The target was NrdI, the class Ib ribonucleoside-diphosphate reductase assembly flavoprotein from Lactobacillales.

Target sequence: MKILYLSISGNTRAFAKHIAEYAENQHADNPEMPGISLKEIHENSPFEKESEPFFTFVPTYLDGGNGLDNGDTEILTETLREYLEYEENHTLCLGVVGSGNKNFNNQYCLTAKQYARKFGFPFLADYELRGTPTDVANVYAILAKTFSAYNAK

Starting minibinder sequence: SDAARRARLRRQLNHLREMLARGLAELREMRDNAPNIDRARLEELIRRAEALLRATSDPNLSQEAMQRFIEQVAQLVNEIAQFLREQRAKQ

Structure prediction before any mutation:
């Protein structure tokens, strides 16, 4: 499986690294369990047309709004959105995983939900901050199931 | 362009500086008013927040420096938010 992610505070990078390590261990024990490859998208990343399906991980950063209306404006994560727009890369995205901080109330994971609505791919899972080992296992199971369903088509 | 990228990075850093300034104000309020807090860690977070706000006020930061500061400020905002949540739960 492939994950494209953007990280602002390092939390998304840490979670992506942990789930890729978890996937490596799962695959070593059972070759039917897929591994994970990572691609970090940042301000200096070259924009490339993707050639295989992927999942995207995005943290939540918004300006304005209260999470209940159209006033919630994406900030900081624009480069990932632009990458997904580039050459229709979003059409290869099987879904989005959001992260947030529950101290931001109704805006928790709202950026990922905005991406899901904009591009038409599902919002698959969430985790808080760096995530827990339980979060890693649960998100892996959701991604592996989604990937298996895609491949069965 | 380099100019458009630089402007975006400055705007992103400014958003994070605003979030950090709000977190700093909450830490100062807690220092002045709340009993039963971890004062050593609170003072550490205040010092770090003040230092990052000073360092990021420079209008002549390189793009590489702004990218590094964006990560550092975003991380400290999360540390402060977590600390405030933990201390408020002790009420």
């Amino acid at each position: 499986m492939k994950i494209l992610y953007l990280s602002i505070s390092g939390n998304t990078r840490a979670f992506a690294k942990h789930i890729a390590e978890y996937a490596e261990n799962q695959h070593a024990d059972n070759p039917e369990m897929p591994g994970i490859s990572l691609k970090e998208i940042h301000e200096n990343s070259p924009f490339e047309k993707e050639s295989e399906p992927f999942f995207t991980f995005v943290p939540t950063y918004l300006d304005g709004g209260n999470g209940l209306d159209n006033g919630d404006t994406e900030i900081l994560t624009e480069t990932l959105r632009e990458y997904l727009e580039y050459e229709e890369n979003h059409t290869l995205c099987l879904g989005v995983v959001g992260s947030g901080n529950k101290n931001f109330n109704n805006q928790y994971c709202l950026t990922a939900k905005q991406y899901a609505r904009k591009f038409g791919f599902p919002f698959l899972a969430d985790y808080e901050l760096r995530g827990t080992p339980t979060d890693v296992a649960n998100v892996y199971a959701i991604l592996a199931k989604t990937f298996s369903a895609y491949n069965a088509k | 362009s380099d100019a458009a990228r630089r402007a975006r990075l400055r705007r992103q850093l400014n958003h994070l500086r605003e979030m950090l300034a709000r977190g700093l104000a909450e830490l100062r309020e807690m220092r002045d008013n709340a009993p039963n807090i971890d004062r050593a860690r609170l003072e550490e977070l205040i010092r770090r927040a003040e230092a990052l706000l000073r360092a990021t006020s420079d209008p002549n930061l390189s793009q590489e420096a702004m990218q590094r500061f964006i990560e550092q400020v975003a991380q400290l905002v999360n540390e402060i938010a977590q600390f405030l949540r933990e201390q408020r739960a002790k009420q």

Every structure here was modeled, and every binding outcome was predicted from those models rather than measured.

The first variant was Arg5Leu/Gln67Met. On the binder's first helix, Arg5 rested against target Glu43, while Gln67, on the third helix, only grazed target Glu43 and Asn44. Predicted affinity went up, and this became the current lead. Leu5 now lay against both target residues and Met67 against Asn44. Binder Met19 also reached target Tyr61, although binder Arg8 lost its salt bridge to Glu43. Closer packing around Asn44 may have helped, but neither mutation was tested alone.

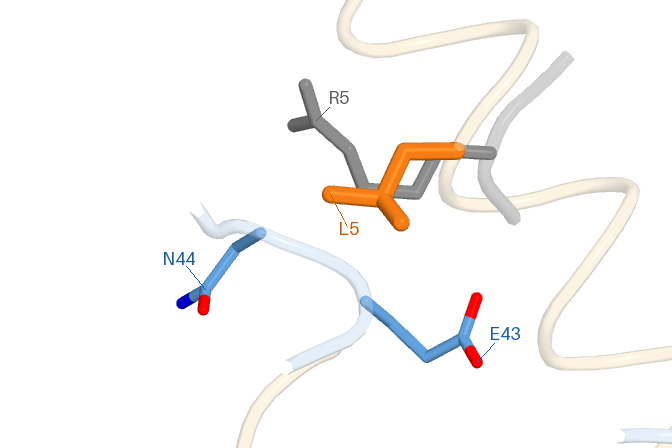
Arg5Leu, with the old side chain in gray, the new one in orange, and target Glu43 and Asn44 in blue. Here and below, any dashes link polar atoms that lie close in one sampled model; some don't hold up in repeat predictions, and the text doesn't count them.

Next came Leu9Arg/Gln12Leu/Ile70Asp. Leu9 had leaned on target Glu43, Gln12 had hydrogen-bonded to target Glu43, Glu78 and the Leu76 backbone, and Ile70 had brushed target Ile8. Predicted affinity was greatly diminished versus the current lead. The binder could not be placed reliably, so its new contacts were unknown. Leucine's side chain cannot make glutamine's hydrogen bonds, which offered one possible explanation.

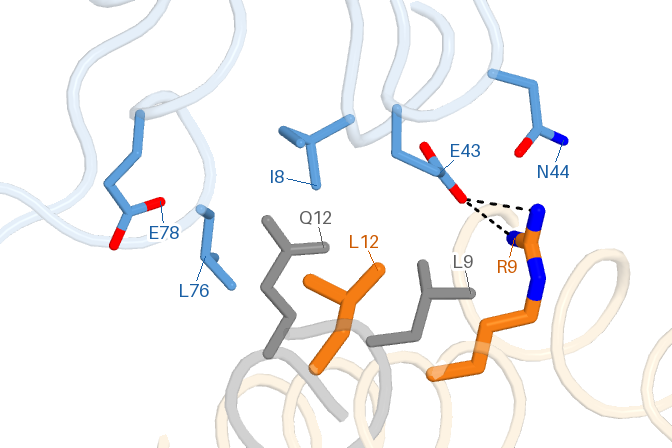
Gln12Leu and Leu9Arg, shown with target Ile8, Glu43, Asn44, Leu76 and Glu78.

Arg8Asn/Glu71Asn/Arg85Tyr replaced binder residues that formed salt bridges with target Glu82, Arg13 and Glu128, respectively. With these mutations, affinity was expected to decrease sharply. No dependable structure of the complex emerged. Each replacement was neutral, so the loss of complementary charges was a plausible cause, though their separate contributions stayed unresolved.

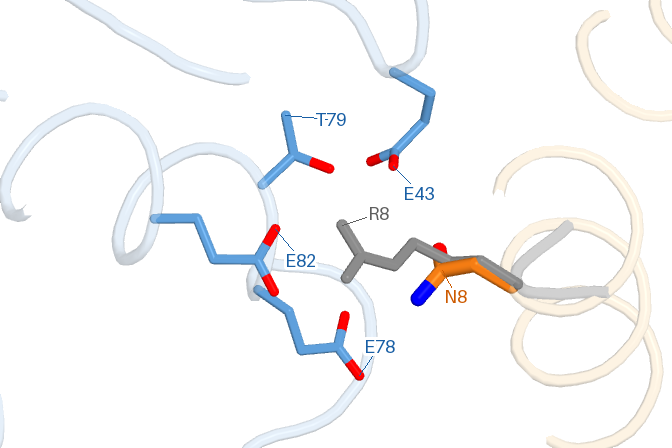
Arg8Asn, laid onto the earlier design's pose, with target Glu43, Glu78, Thr79 and Glu82.

In His15Pro/Glu71Phe/Ala74Leu, the original histidine touched target Ile75, the glutamate paired with target Arg13, and the alanine sat against target Ile8 and Ser9. The affinity prediction came back far down, and the binder's position was uncertain. Proline could have disrupted the first helix, phenylalanine could not keep the salt bridge, and leucine may have crowded the target loop.

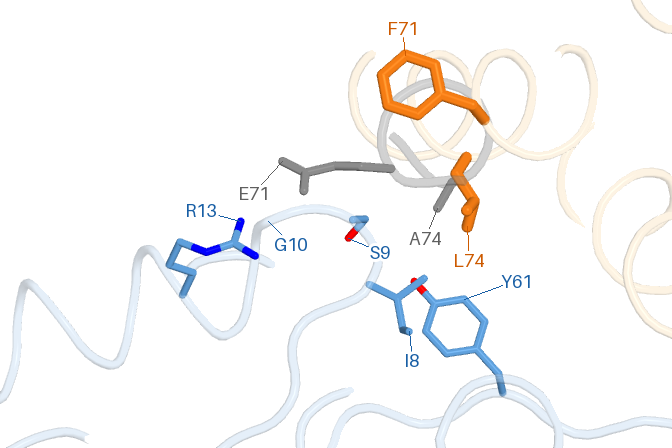
Ala74Leu and Glu71Phe, shown with target Ile8, Ser9, Arg13 and Tyr61.

His15Phe/Ile70Arg/Asn78Glu changed the histidine beside target Ile75, the isoleucine skimming target Ile8, and an asparagine hydrogen-bonded to target Ser9. Predicted affinity improved, and the variant took over as the current lead. Phe15 spread across target Asp63, Ile75 and Leu76. Arg70 lay along target Ile8 and Leu76 and formed a salt bridge with Glu43, while binder Glu78 hydrogen-bonded to target Asn11 and touched Leu129. Binder Gln75 gained a hydrogen bond to the Ser9 backbone, whereas binder Arg8 and Gln12 lost hydrogen bonds. Broader coverage of the target's hydrophobic side chains probably outweighed those losses.

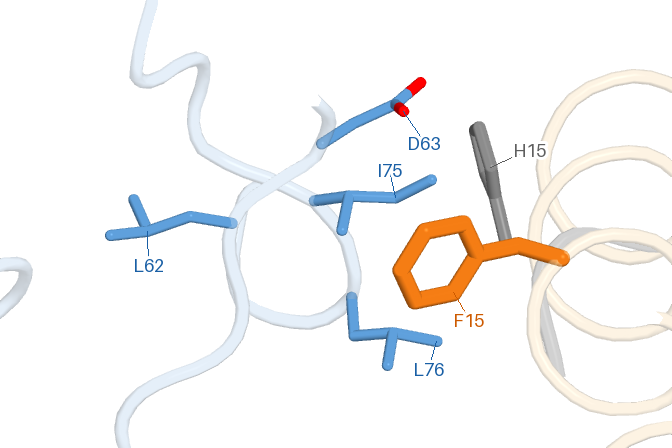
His15Phe, shown with target Leu62, Asp63, Ile75 and Leu76.

Phe15Pro/Leu16Phe/Glu71Arg altered that new phenylalanine, the adjacent leucine resting on target Leu76, and the glutamate paired with target Arg13. Given these changes, the expectation was a steep loss of affinity. The modeling gave no trustworthy arrangement to inspect. Proline again threatened the helix, and Arg71 would have put a positive charge near Arg13, making repulsion another possibility.

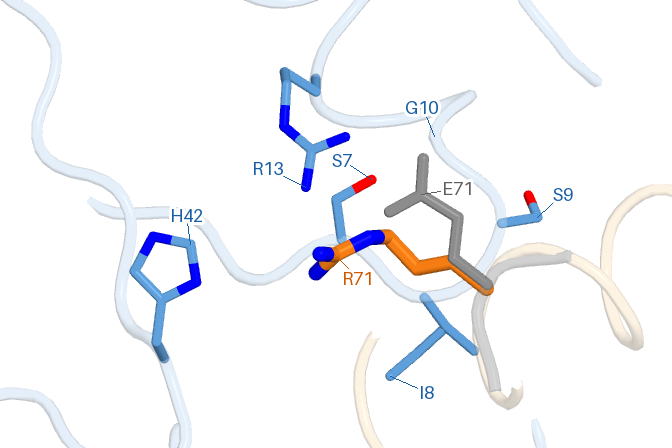
Glu71Arg, laid onto the earlier design's pose, with target Ser9, Arg13 and His42.

Met19Ile/Arg70Thr involved a methionine that by now had no consistent target contact, and the arginine spanning target Ile8, Leu76 and Glu43. Predicted affinity was essentially flat, so the current lead stayed. Ile19 made no lasting contact either, and Thr70 only brushed Ile8 and Leu76. Meanwhile, target Glu43 regained a salt bridge with binder Arg8 and a hydrogen bond with binder Gln12, which may have compensated for the missing arginine.

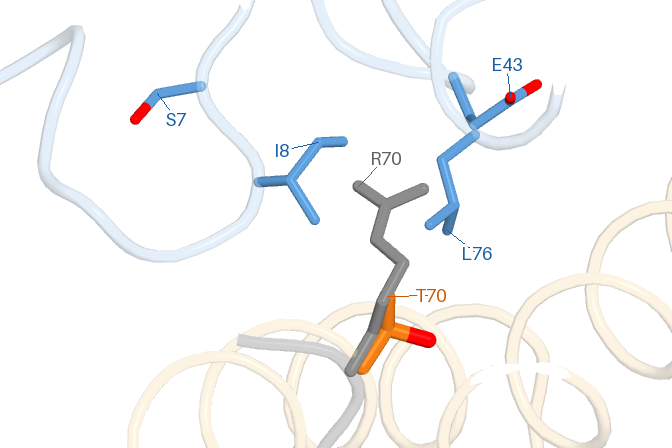
Arg70Thr, shown with target Ser7, Ile8, Glu43 and Leu76.

Leu5Ile/Leu9Trp/Glu78Lys replaced both binder leucines lying against target Glu43, along with the glutamate that met target Asn11 and Leu129. Modeled affinity stood far below that of the current lead. Trp9 still touched Glu43, but Ile5 no longer did so consistently, and Lys78 shifted to target Ser9. Binder Arg70 lost target Ile8 and binder Gln75 lost Ser9. A new salt bridge from binder Arg11 to target Asp63 apparently could not offset these scattered losses.

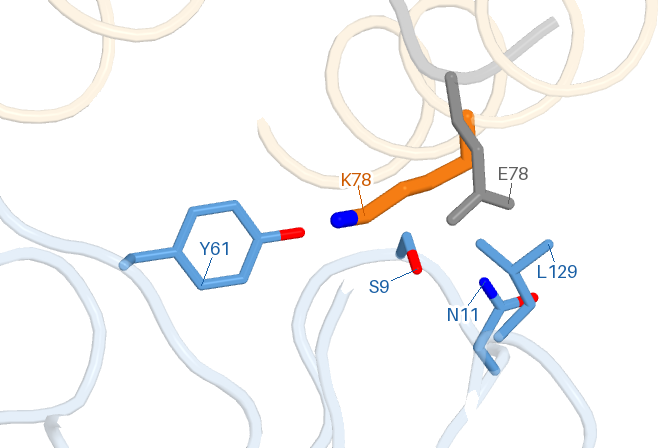
Binder Glu78Lys, shown with target Ser9, Asn11, Tyr61 and Leu129.

Ala4Val/Glu64Gln changed residues on the first and third helices, neither in regular contact with the target. With this pair, affinity was predicted to increase, and the variant became the current lead. The new side chains also stayed clear of the interface. Binder Gln63 gained a hydrogen bond to target Asn44, while binder Gln75 eased away from target Ser9. The effect may have been indirect, as the contacts did not clearly explain it.

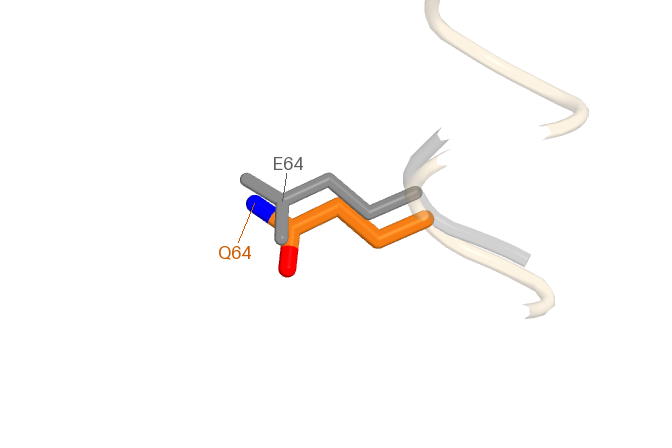
Glu64Gln, with no target residue close enough to be drawn.

Leu9Ile/Phe15Leu/Ala74Leu followed. Leu9 had touched target Glu43, Phe15 had covered target Asp63, Ile75 and Leu76, and Ala74 had nestled against target Ile8 and Ser9. The prediction for affinity was sharply down. Ile9 kept its contact, but Leu15 held only Ile75. Leu74 additionally reached target Tyr61, yet binder Met67 lost target His42 and Asn44, and binder Glu78 lost target Leu129. Less coverage at position 15 and extra bulk at 74 could both have disturbed the fit.

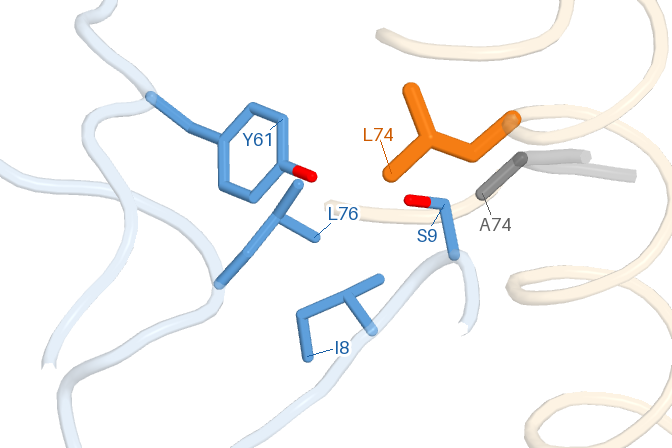
Ala74Leu, shown with target Ile8, Ser9, Tyr61 and Leu76.

Leu5Ile/Leu9Ile/Gln12Met concerned the leucines on target Glu43 and the glutamine that touched target Leu76 and hydrogen-bonded to target Glu78. Predicted affinity was diminished relative to the current lead. All the replacements contacted Glu43, and Met12 kept Leu76, but the hydrogen bond disappeared. Binder Arg8 also stopped resting on target Glu78, and binder Met67 came off Glu43 and Asn44. Either the missing bond or the altered packing could have been responsible.

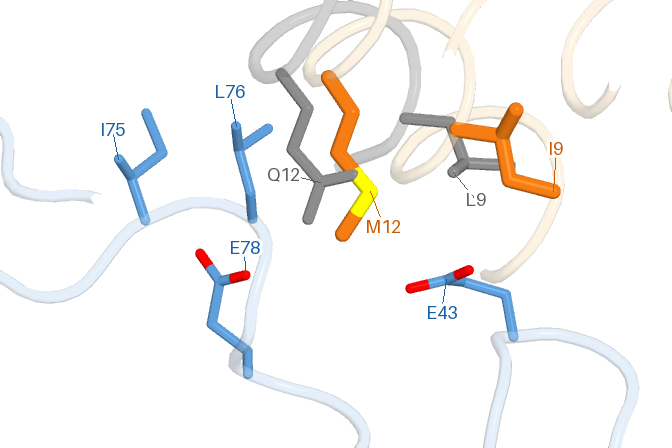
Gln12Met and Leu9Ile, shown with target Glu43, Ile75, Leu76 and Glu78.

Phe15Leu/Ala74Gln returned to the ring over target Asp63, Ile75 and Leu76 and the alanine against target Ile8 and Ser9. In this case, affinity was expected to fall a long way. No convincing binding arrangement was found. Since polar glutamine and nonpolar leucine at 74 both appeared in poorly faring variants, size was a reasonable suspect, but position 15 had changed each time too.

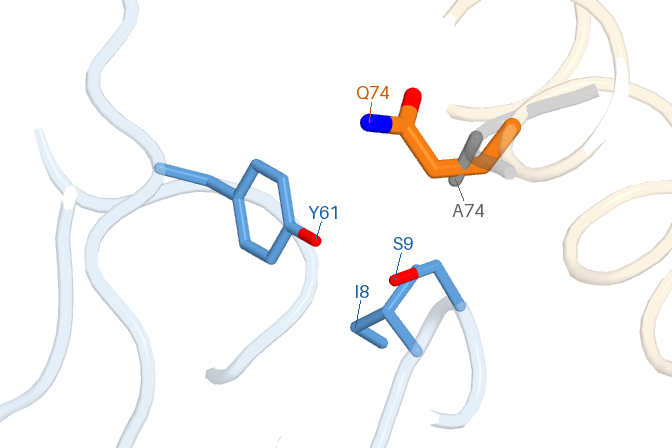
Ala74Gln, shown with target Ile8, Ser9 and Tyr61.

Glu26Asp/Arg41Gln/Glu78Asn combined mutations away from the interface, on the first and second helices, with reversion of the binder glutamate that met target Asn11 and Leu129. Computed affinity came out about level, and the current lead was kept. Asp26 and Gln41 made no regular contact, while Asn78 recovered its hydrogen bond to target Ser9. One polar contact seemed able to substitute for another here.

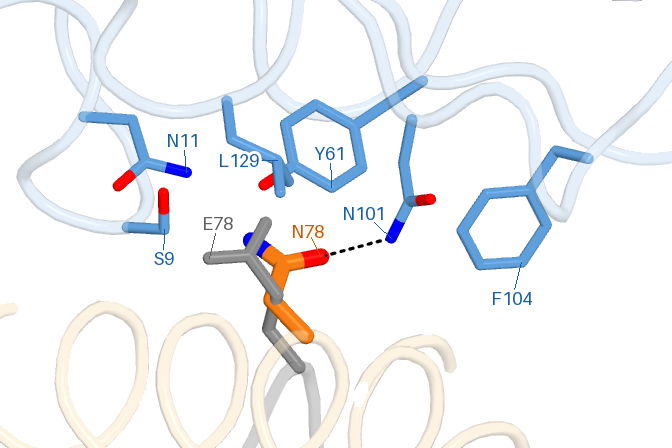
Binder Glu78Asn, shown with target Ser9, Asn11, Tyr61 and Leu129.

Phe15Met/Glu71Asp exchanged the ring covering target Asp63, Ile75 and Leu76, and the glutamate that touched target Ser9 and paired with Arg13. Against the current lead, predicted affinity was much reduced. The complex was too uncertain for contacts to be read. Although the mutations preserved hydrophobicity and charge, methionine lacked the flat ring, and aspartate may have been too short to reach Arg13 well.

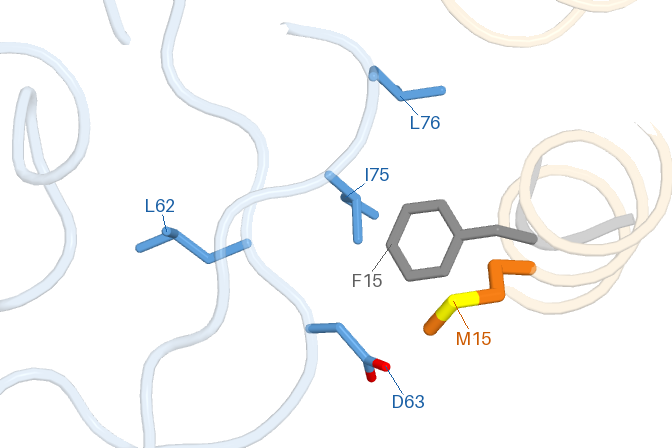
Phe15Met, shown with target Leu62, Asp63, Ile75 and Leu76.

Leu5Lys/Ala74Glu put charged residues where leucine had met target Glu43 and alanine had met target Ile8 and Ser9. With these in place, a large decrease in affinity was predicted. Lys5 hardly reached Glu43, despite their opposite charges. Glu74 kept the alanine's contacts and added target Tyr61, while binder Glu78 lost target Leu129. The same exchange had accompanied Leu74, suggesting that a larger residue here displaced the neighboring turn of the helix.

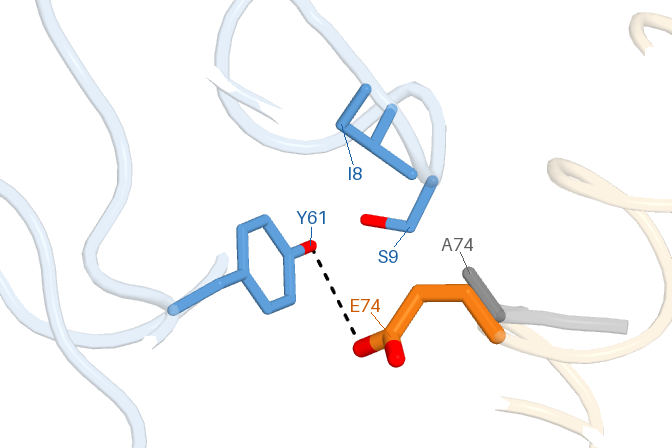
Ala74Glu, shown with target Ile8, Ser9 and Tyr61.

Gln75Val/Glu78Ile replaced a binder glutamine that only skimmed target Ser9 and the glutamate contacting target Asn11 and Leu129. The affinity prediction was roughly flat, and the mutations were not carried forward. Val75 settled against Ser9, while Ile78 made only glancing contacts. Binder Phe15 gained target Leu62, but binder Gln63 lost its hydrogen bond to target Asn44 and binder Met67 lost target His42. The gains and losses may have canceled.

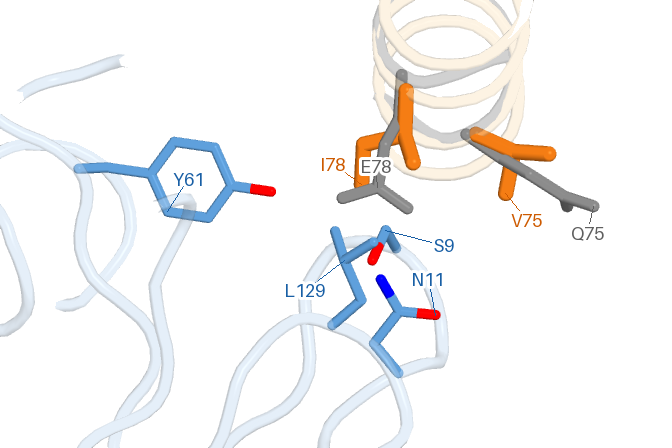
Binder Glu78Ile and Gln75Val, shown with target Ser9, Asn11, Tyr61 and Leu129.

The best design overall carried Ala4Val/Arg5Leu/His15Phe/Glu64Gln/Gln67Met/Ile70Arg/Asn78Glu. It was predicted to bind far better than the starting design, and its interface was modeled with confidence.

Final sequence: SDAVLRARLRRQLNFLREMLARGLAELREMRDNAPNIDRARLEELIRRAEALLRATSDPNLSQQAMMRFREQVAQLVEEIAQFLREQRAKQ

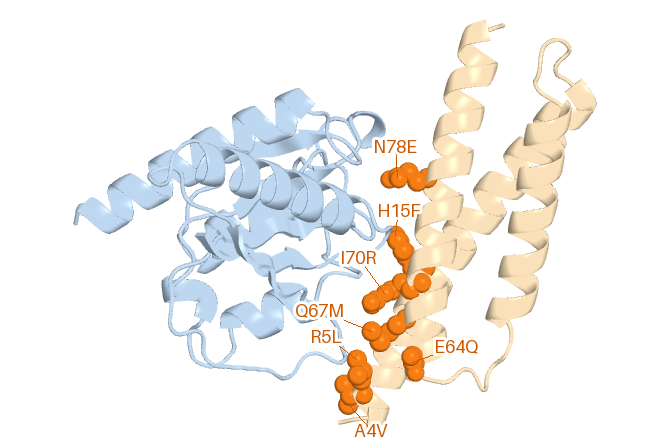
The final complex, with the target in pale blue, the binder in pale orange, and side chains that differ from the start as orange spheres.

So what did this target want from a binder? The predictions favored an interface carried by the first and third helices, with the caution that mutations always came in groups, leaving each individual preference an inference. On the first helix, they favored phenylalanine at 15 over target Asp63, Ile75 and Leu76, with Leu16 beside it, and leucines at 5 and 9 against target Glu43. Binder Gln12 supplied a hydrogen bond to target Glu78, and binder Arg8 a salt bridge to target Glu82.

On the third helix, they favored methionine at 67 along target His42 to Asn44, a full-length glutamate at 71 for target Arg13, and a small alanine at 74 against target Ile8 and Ser9. Binder positions 70 and 78 looked more forgiving, accepting arginine or threonine at the former and glutamate, asparagine or isoleucine at the latter. The predictions went against designs with proline or a nonaromatic substitute at 15, a nonpolar residue at 12, aspartate at 70 or lysine at 78, and against every variant that replaced Glu71 or enlarged Ala74.